A helical minibinder against a bacterial acyl carrier protein

The starting design is a minibinder of 87 residues built from three helices, and it has no well-defined position on its target, a bacterial acyl carrier protein. Every structure here is a prediction, and every effect on binding is a computed judgment of the modelled interface, not a measurement.

Target sequence: MNTIEKVKEIIAEQLGLEVAEVTAEARVTDDLGADSLDMVELVMELEEVFGLKIAEEEMEHISTVQDVVNYIEGEAHATSLYYWDWLGYSSWSRQGRRLV

Starting design: DEKEKLYEESLELLRASVSELREVKNDLPPEISPEIKKILIKIIKIIMIIIMEKIIEKYKEVADDDDDEDLDHLKFLFNLFKAVANQ

The two are predicted to dock like this:
């Protein structure tokens, strides 16, 4: 199951919606009707499921379901950066070319 | 260790408290006037704020400093609830 499908299921379950109603462009509060209790619980569930802590600064950039997915995928990509380890070096690509 | 254990217990207490308040909010009879419903919901929100402040105070005693990352995360969750709830 990919990230957007997991996020949509979590939101749908928390808000008592059909998964089909949870579109990527929907705003979690304004469009999906999440109240204050829903938001706290949703944040805590997402943090538990994906093993992350959402920073306050990041919350200002998160409004829609797609924003949630983008944040989570950005964190998952960062944790997969053993790509640096594969290069055997902590280099940031000195020429901007990939030597894989 | 003891600090991380307290943090995890604080998250569980917050989760359980939010779930119980949601159950109470959703179970209010529809015959209740809108004014009384607003008052009851406001009382529930005040109770949650008190619980969250107590959690933060207890954590501060264990952490013994002002700028703990876990403390900041607990404060963030509290502010999130407060910001949405004050509408």
């Amino acid at each position: 199951m990919n990230t957007i499908e997991k996020v949509k299921e979590i939101i749908a379950e928390q808000l008592g919606l059909e998964v089909a109603e949870v579109t990527a462009e929907a705003r979690v509060t304004d469009d999906l009707g999440a109240d204050s209790l829903d938001m706290v619980e949703l944040v805590m569930e997402l943090e538990e499921v994906f093993g992350l802590k959402i920073a306050e600064e990041e919350m200002e950039h998160i409004s829609t379901v797609q924003d949630v997915v983008n944040y989570i995928e950005g964190e998952a990509h960062a944790t997969s950066l053993y790509y640096w380890d594969w290069l055997g070096y902590s280099s940031w690509s000195r020429q901007g070319r990939r030597l894989v | 260790d003891e600090k991380e254990k307290l943090y995890e217990e604080s998250l569980e207490l917050l989760r359980a408290s939010v779930s119980e308040l949601r159950e109470v909010k959703n179970d209010l009879p529809p015959e209740i006037s809108p004014e009384i419903k607003k008052i009851l919901i406001k009382i529930i929100k005040i109770i949650m704020i008190i619980i969250m402040e107590k959690i933060i105070e207890k954590y501060k005693e264990v952490a013994d400093d002002d700028d703990d990352e876990d403390l900041d995360h607990l404060k963030f969750l509290f502010n999130l609830f407060k910001a949405v709830a004050n509408q």

The first step is F76E, in the binder's third helix. With the complex unsettled, F76 has no contacts that can be trusted. The edit is computed to be unfavorable, and the starting design remains the current lead. The variant also fails to settle on the target, so contacts cannot explain the result, though trading an aromatic ring for a negative charge may be a poor move against so acidic a protein.

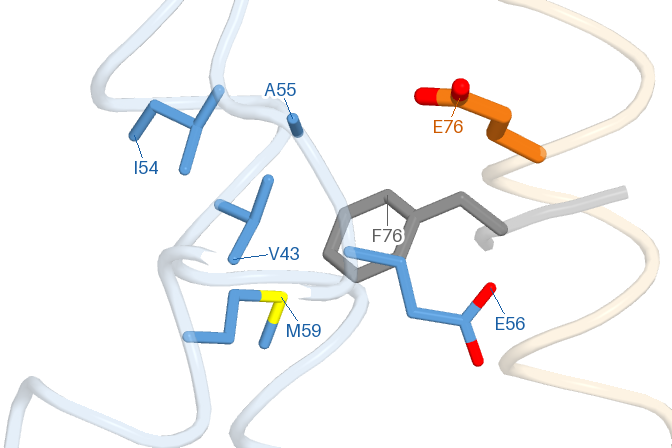
Binder edit F76E beside target V43, I54, E56 and M59, with the old side chain in gray, the new one in orange and target residues in blue. In every panel, a dashed line is a polar contact in that particular model; a bond that most other predictions lack is treated as absent in the text.

Next comes L14I in the first helix, where the leucine likewise has no assignable partner. Predicted affinity increases, and this variant becomes the current lead. The binder now takes up a definite position, with I14 against target M44. Isoleucine is the same size as leucine but branches closer to the backbone, and that shape may fit better against the methionine or within the binder's own helices.

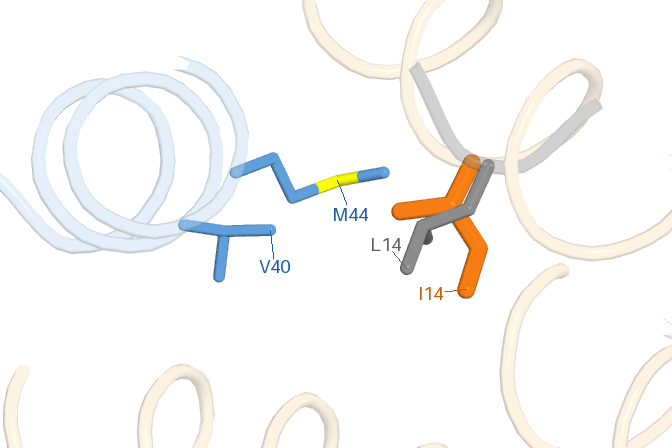
Binder edit L14I with target V40 and M44.

F76Y+L77M alters neighbors in the third helix. In the current lead, F76 lies against target I54, E56 and M59, and L77 against target M44. The pair ranks far worse and is dropped, and the complex loses its defined arrangement. A hydroxyl added at a largely nonpolar contact could be responsible, as could the longer, more flexible methionine.

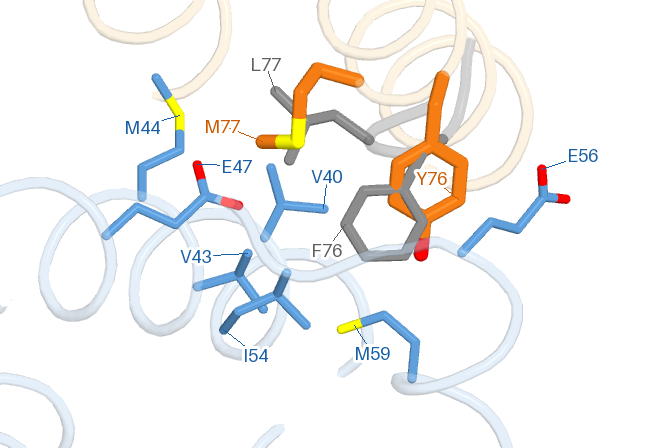
Binder edits F76Y+L77M with target V43, M44, I54, E56 and M59.

D70E lengthens a third-helix side chain that forms a salt bridge with K53, in a target loop. Predicted affinity is essentially unchanged, and the current lead stays. The glutamate only grazes K53, which suggests that the salt bridge contributes little.

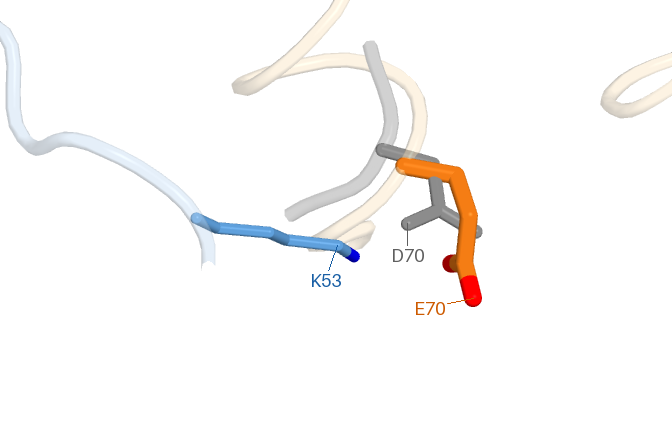
Binder edit D70E with target K53.

D70N+V84Y removes the charge facing target K53 and enlarges V84, which rests on target D35, S36 and M39 at the other end of the third helix. The combination is predicted to boost binding, and both edits are carried forward. N70 hydrogen-bonds to K53, Y84 lies against target T29, S36 and M39, and binder L80 picks up target M59. Either the neutral hydrogen bond or the broader aromatic surface could account for the gain.

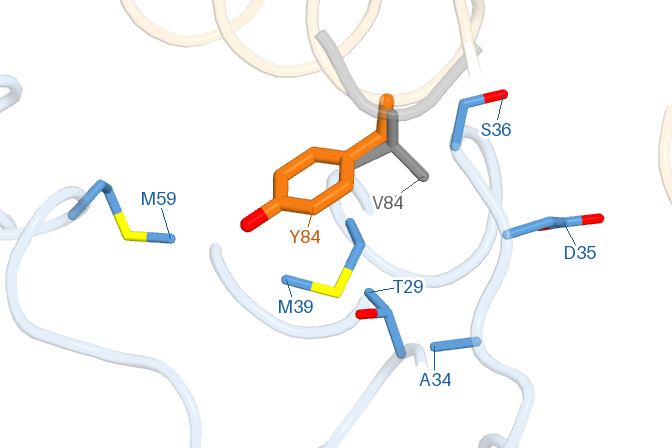
Binder edit V84Y with target T29, D35, S36 and M39.

Y7H+L11R+L21I makes three edits along the first helix. Y7 only brushes target K53, while L11 covers target M44 and L21 covers target L37. Predicted affinity decreases sharply, no dependable binding position remains, and the set is discarded. Placing a charged arginine where leucine met methionine is a plausible cause, although the other edits may share the blame.

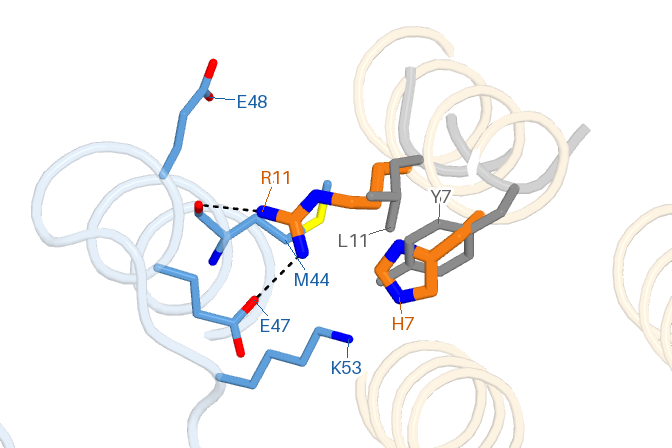
Binder edits L11R and Y7H with target M44, E47, E48 and K53.

In V18F+F76I, one side chain grows and another shrinks. V18, in the first helix, touches target L37 and E41, and F76 spans target V43, I54, E56 and M59. The result is computed to be strongly unfavorable, so neither edit is kept. F18 reaches L37, V40 and M44, but binder L11 and L21 lose their holds on M44 and L37, and I76 barely reaches I54 and E56. The new ring may crowd out its neighbors while the isoleucine leaves its own site underfilled. A new salt bridge from binder R15 to target E45 does not compensate.

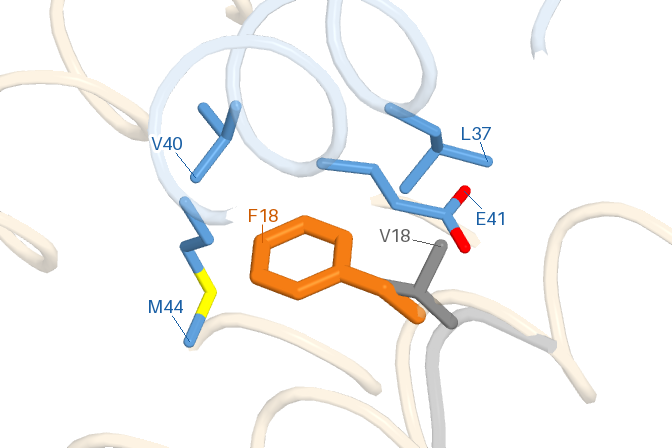
Binder edit V18F with target L37, V40, E41 and M44.

L21A trims the first-helix leucine that sits on target L37. It ranks worse, and the leucine stays. Alanine still touches L37, but M48 in the binder's second helix no longer does. Salt bridges appear from binder R15 to target E45 and from binder K45 to target D35, yet they seem a poor exchange for nonpolar cover over L37.

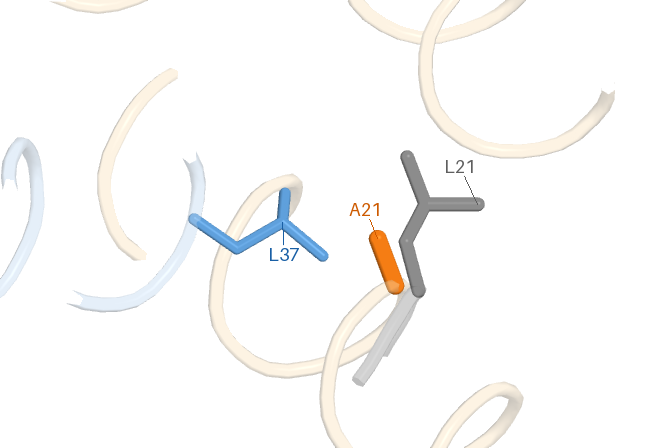
Binder edit L21A with target L37.

L21A+A85R pairs the same trimming at target L37 with an edit to A85, a third-helix residue that just skims target S36. This is predicted to diminish binding and is set aside. R85 makes no more of S36 than alanine did. The same salt bridges form and binder R22 hydrogen-bonds to the backbone of target Q14, but M48 again leaves L37. The resemblance to L21A alone suggests that the missing leucine is the main cost.

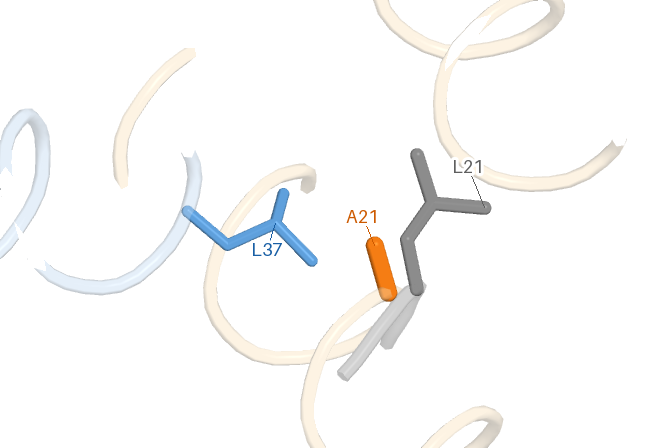
Binder edit L21A, from the pair with A85R, beside target L37.

R15Q+M48T+L80I involves all three helices. R15 lies on target M44 and forms a salt bridge with target E48, binder M48 touches target L37, and L80 meets target V40, V43 and M59. The variant ranks far worse and is not kept. Q15 retains M44 but loses the salt bridge, and T48 has no lasting contact with the target. I80 trades M59 for M39, while binder F76 slips off V43 and touches A55. Lost charge pairing and disturbed packing may both contribute.

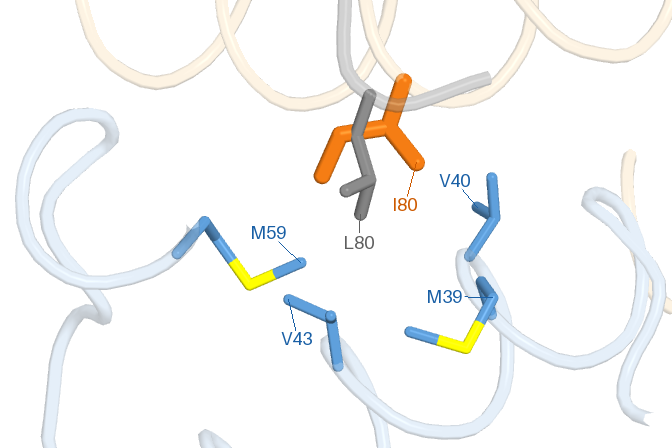
Binder edit L80I with target M39, V40, V43 and M59.

V18I adds a single carbon to the valine facing target L37 and E41. The edit is computed to be favorable and enters the current lead. I18 keeps both partners and extends to target V40, although binder L21 loses touch with L37. A modest enlargement appears to fill spare room here, whereas phenylalanine, tried only alongside another edit, may have been too bulky.

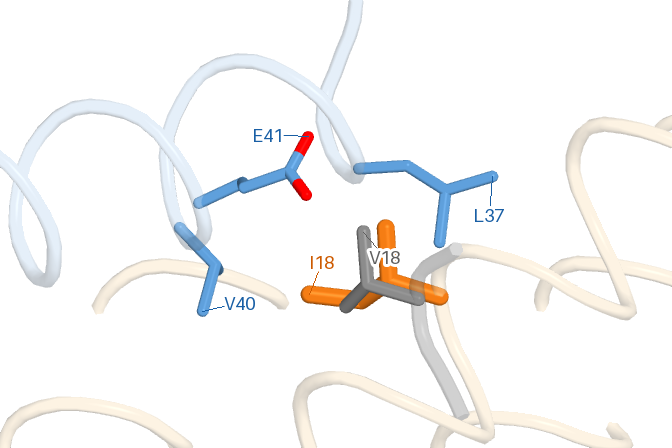
Binder edit V18I with target L37, V40 and E41.

Y7K+N79F+L80F replaces a tyrosine that grazes target K53, an asparagine that hydrogen-bonds to target E56, and the leucine on target V40, V43 and M59. Predicted affinity decreases steeply, and the current lead stands. The variant cannot be placed reliably, so any cause is conjecture. Lysine could repel K53, F79 cannot supply the hydrogen bond, and F80 may be too large for the leucine's site.

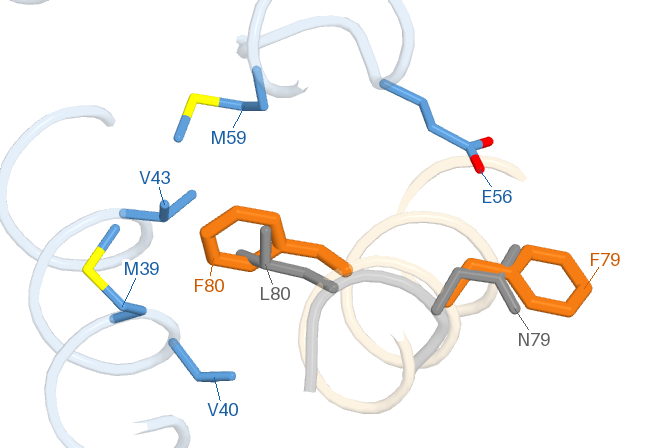
Binder edits L80F and N79F with target V40, V43, E56 and M59.

I44N+H73Y changes binder I44, a second-helix residue at the fringe of target L37, and H73, a third-helix residue that hydrogen-bonds to target E47 and lies against E47 and K53. The pair is predicted to diminish binding greatly and is rejected. The binder shifts on the target. Y73 touches V43, E47 and K53 without the hydrogen bond, and N44 finds no stable partner. Some contacts form elsewhere, but binder M48, L80 and F81 lose target L37, M59 and S36, respectively. The larger ring may push the binder aside, or the polar asparagine may loosen the packing of its helices.

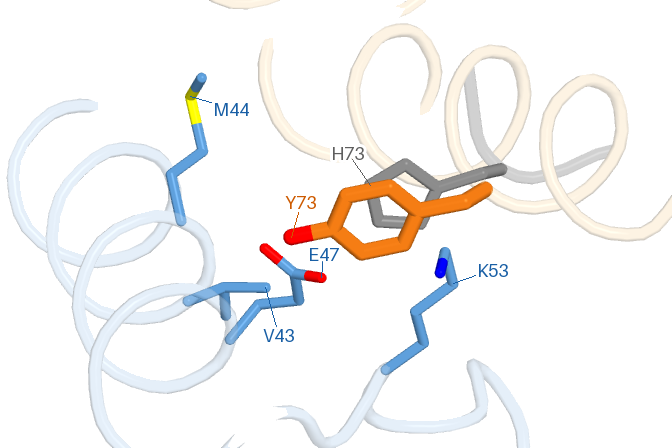
Binder edit H73Y with target V43, E47 and K53.

K25R keeps the positive charge of a first-helix lysine that forms a salt bridge with target D35. Predicted affinity decreases, so the lysine is retained. R25 pairs with both D35 and D38, binder L21 and R22 touch target L37, and R22 hydrogen-bonds to the backbone of target Q14. These added contacts do not explain the decline.

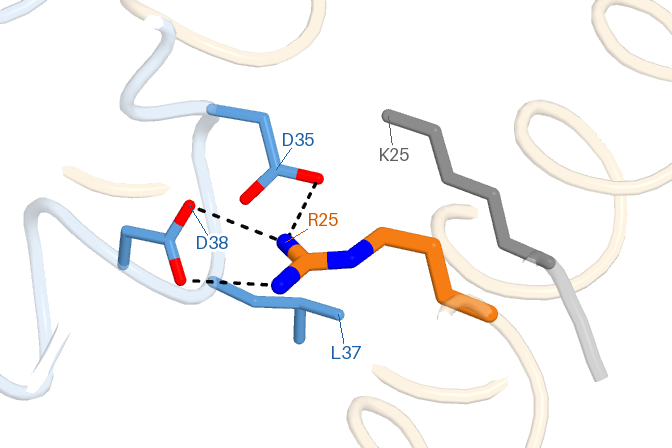
Binder edit K25R with target D35, L37 and D38.

D1N+K45E+Y84V edits the binder's first residue, which has no regular contact with the target, and K45 in the second helix, which skims target S36. It also restores valine where Y84 rests on target T29, S36 and M39. The set ranks better and becomes the current lead. N1 stays clear of the target, binder E45 still only skims S36, and V84 returns to D35, S36 and M39. Binder N70 hydrogen-bonds to target K53 and L77 gains target V40, while L80 gives up M59. The third helix may be seated better, but no single edit can be credited. Tyrosine at 84 is evidently dispensable in this setting.

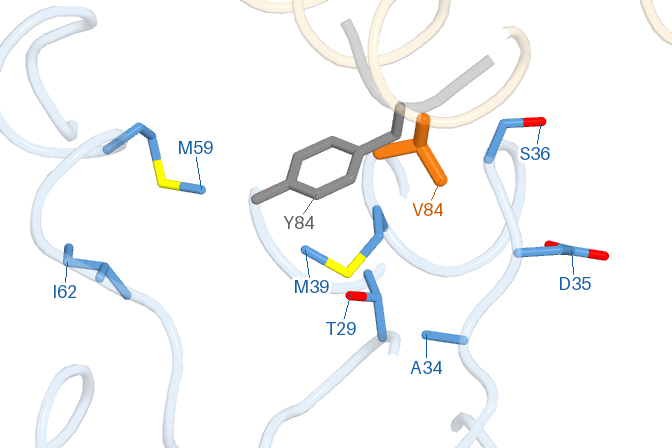
Binder edit Y84V with target T29, D35, S36 and M39.

Y7Q+N70Q+F76Y alters Y7 and N70, both now hydrogen-bonded to target K53, together with the phenylalanine on target V43, I54, E56 and M59. The combination is computed to be highly unfavorable and is left behind. Q7 drifts out of contact and Q70 barely reaches K53. Y76 keeps V43 and E56 and hydrogen-bonds to the backbone of I54, but no longer packs against I54 or M59. Binder L77 and V84 also lose target V40 and D35. The new hydrogen bond probably cannot repay the lost packing and the weakened hold on K53.

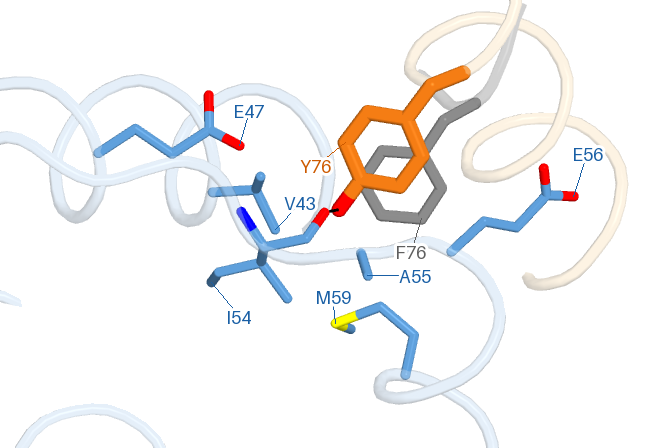
Binder edit F76Y with target V43, I54, E56 and M59.

R22F replaces a first-helix arginine that forms salt bridges with target D38 and E41. It ranks far worse, and the arginine stays. F22 lies against target L37 and D38 but cannot pair with either carboxylate. Because this edit stands alone, it is good evidence that the predictions favor a positive charge over a nonpolar ring here.

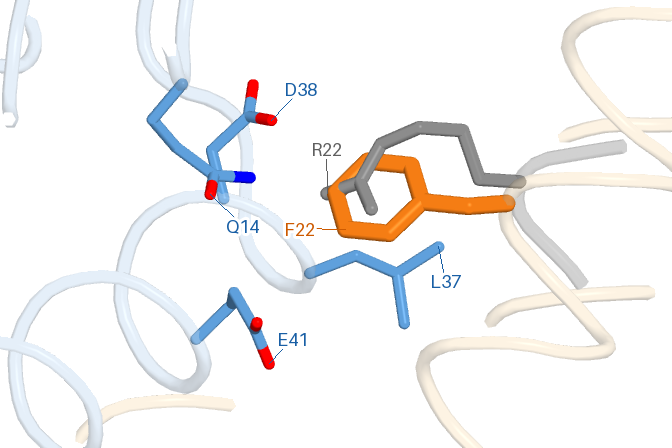
Binder edit R22F with target L37, D38 and E41.

The best design overall carries D1N+L14I+V18I+K45E+D70N. It ranks far better than the start and has a confidently predicted interface.

Final design: NEKEKLYEESLELIRASISELREVKNDLPPEISPEIKKILIKIIEIIMIIIMEKIIEKYKEVADDDDDENLDHLKFLFNLFKAVANQ

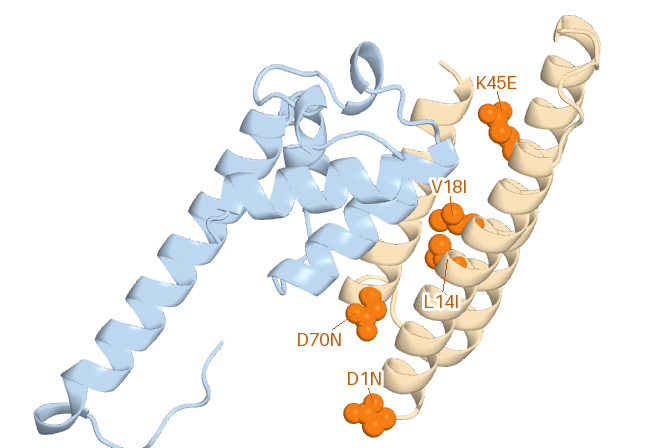
The final complex, with the target in pale blue, the binder in pale orange and side chains that differ from the start as orange spheres.

Against this target, the predictions favor medium-sized nonpolar side chains over the helical surface formed by L37, V40, V43 and M44. Binder L11, I14, I18 and L21 supply them from the first helix, M48 from the second, and L77 and L80 from the third, with F81 and V84 extending the cover toward target S36. Isoleucine at 14 and 18, and leucine over alanine at 21, have the support of single edits. Binder F76 covers the adjoining patch of target V43, I54, E56 and M59, and every variant that replaced it ranked worse, though most carried other edits too.

Around that core, the predictions favor positive charges facing the target's acids: binder R22 at D38 and E41 most clearly, K25 at D35 and, less certainly, R15 at E48. Neutral hydrogen-bonding side chains complete the rim, with binder Y7 and N70 at target K53, H73 at E47 and N79 at E56. The predictions argue against uncovering target L37 or replacing R22 with a nonpolar ring and, more tentatively, against putting charges or extra aromatic bulk into the core. Additional salt bridges alone are no assurance of better predicted binding.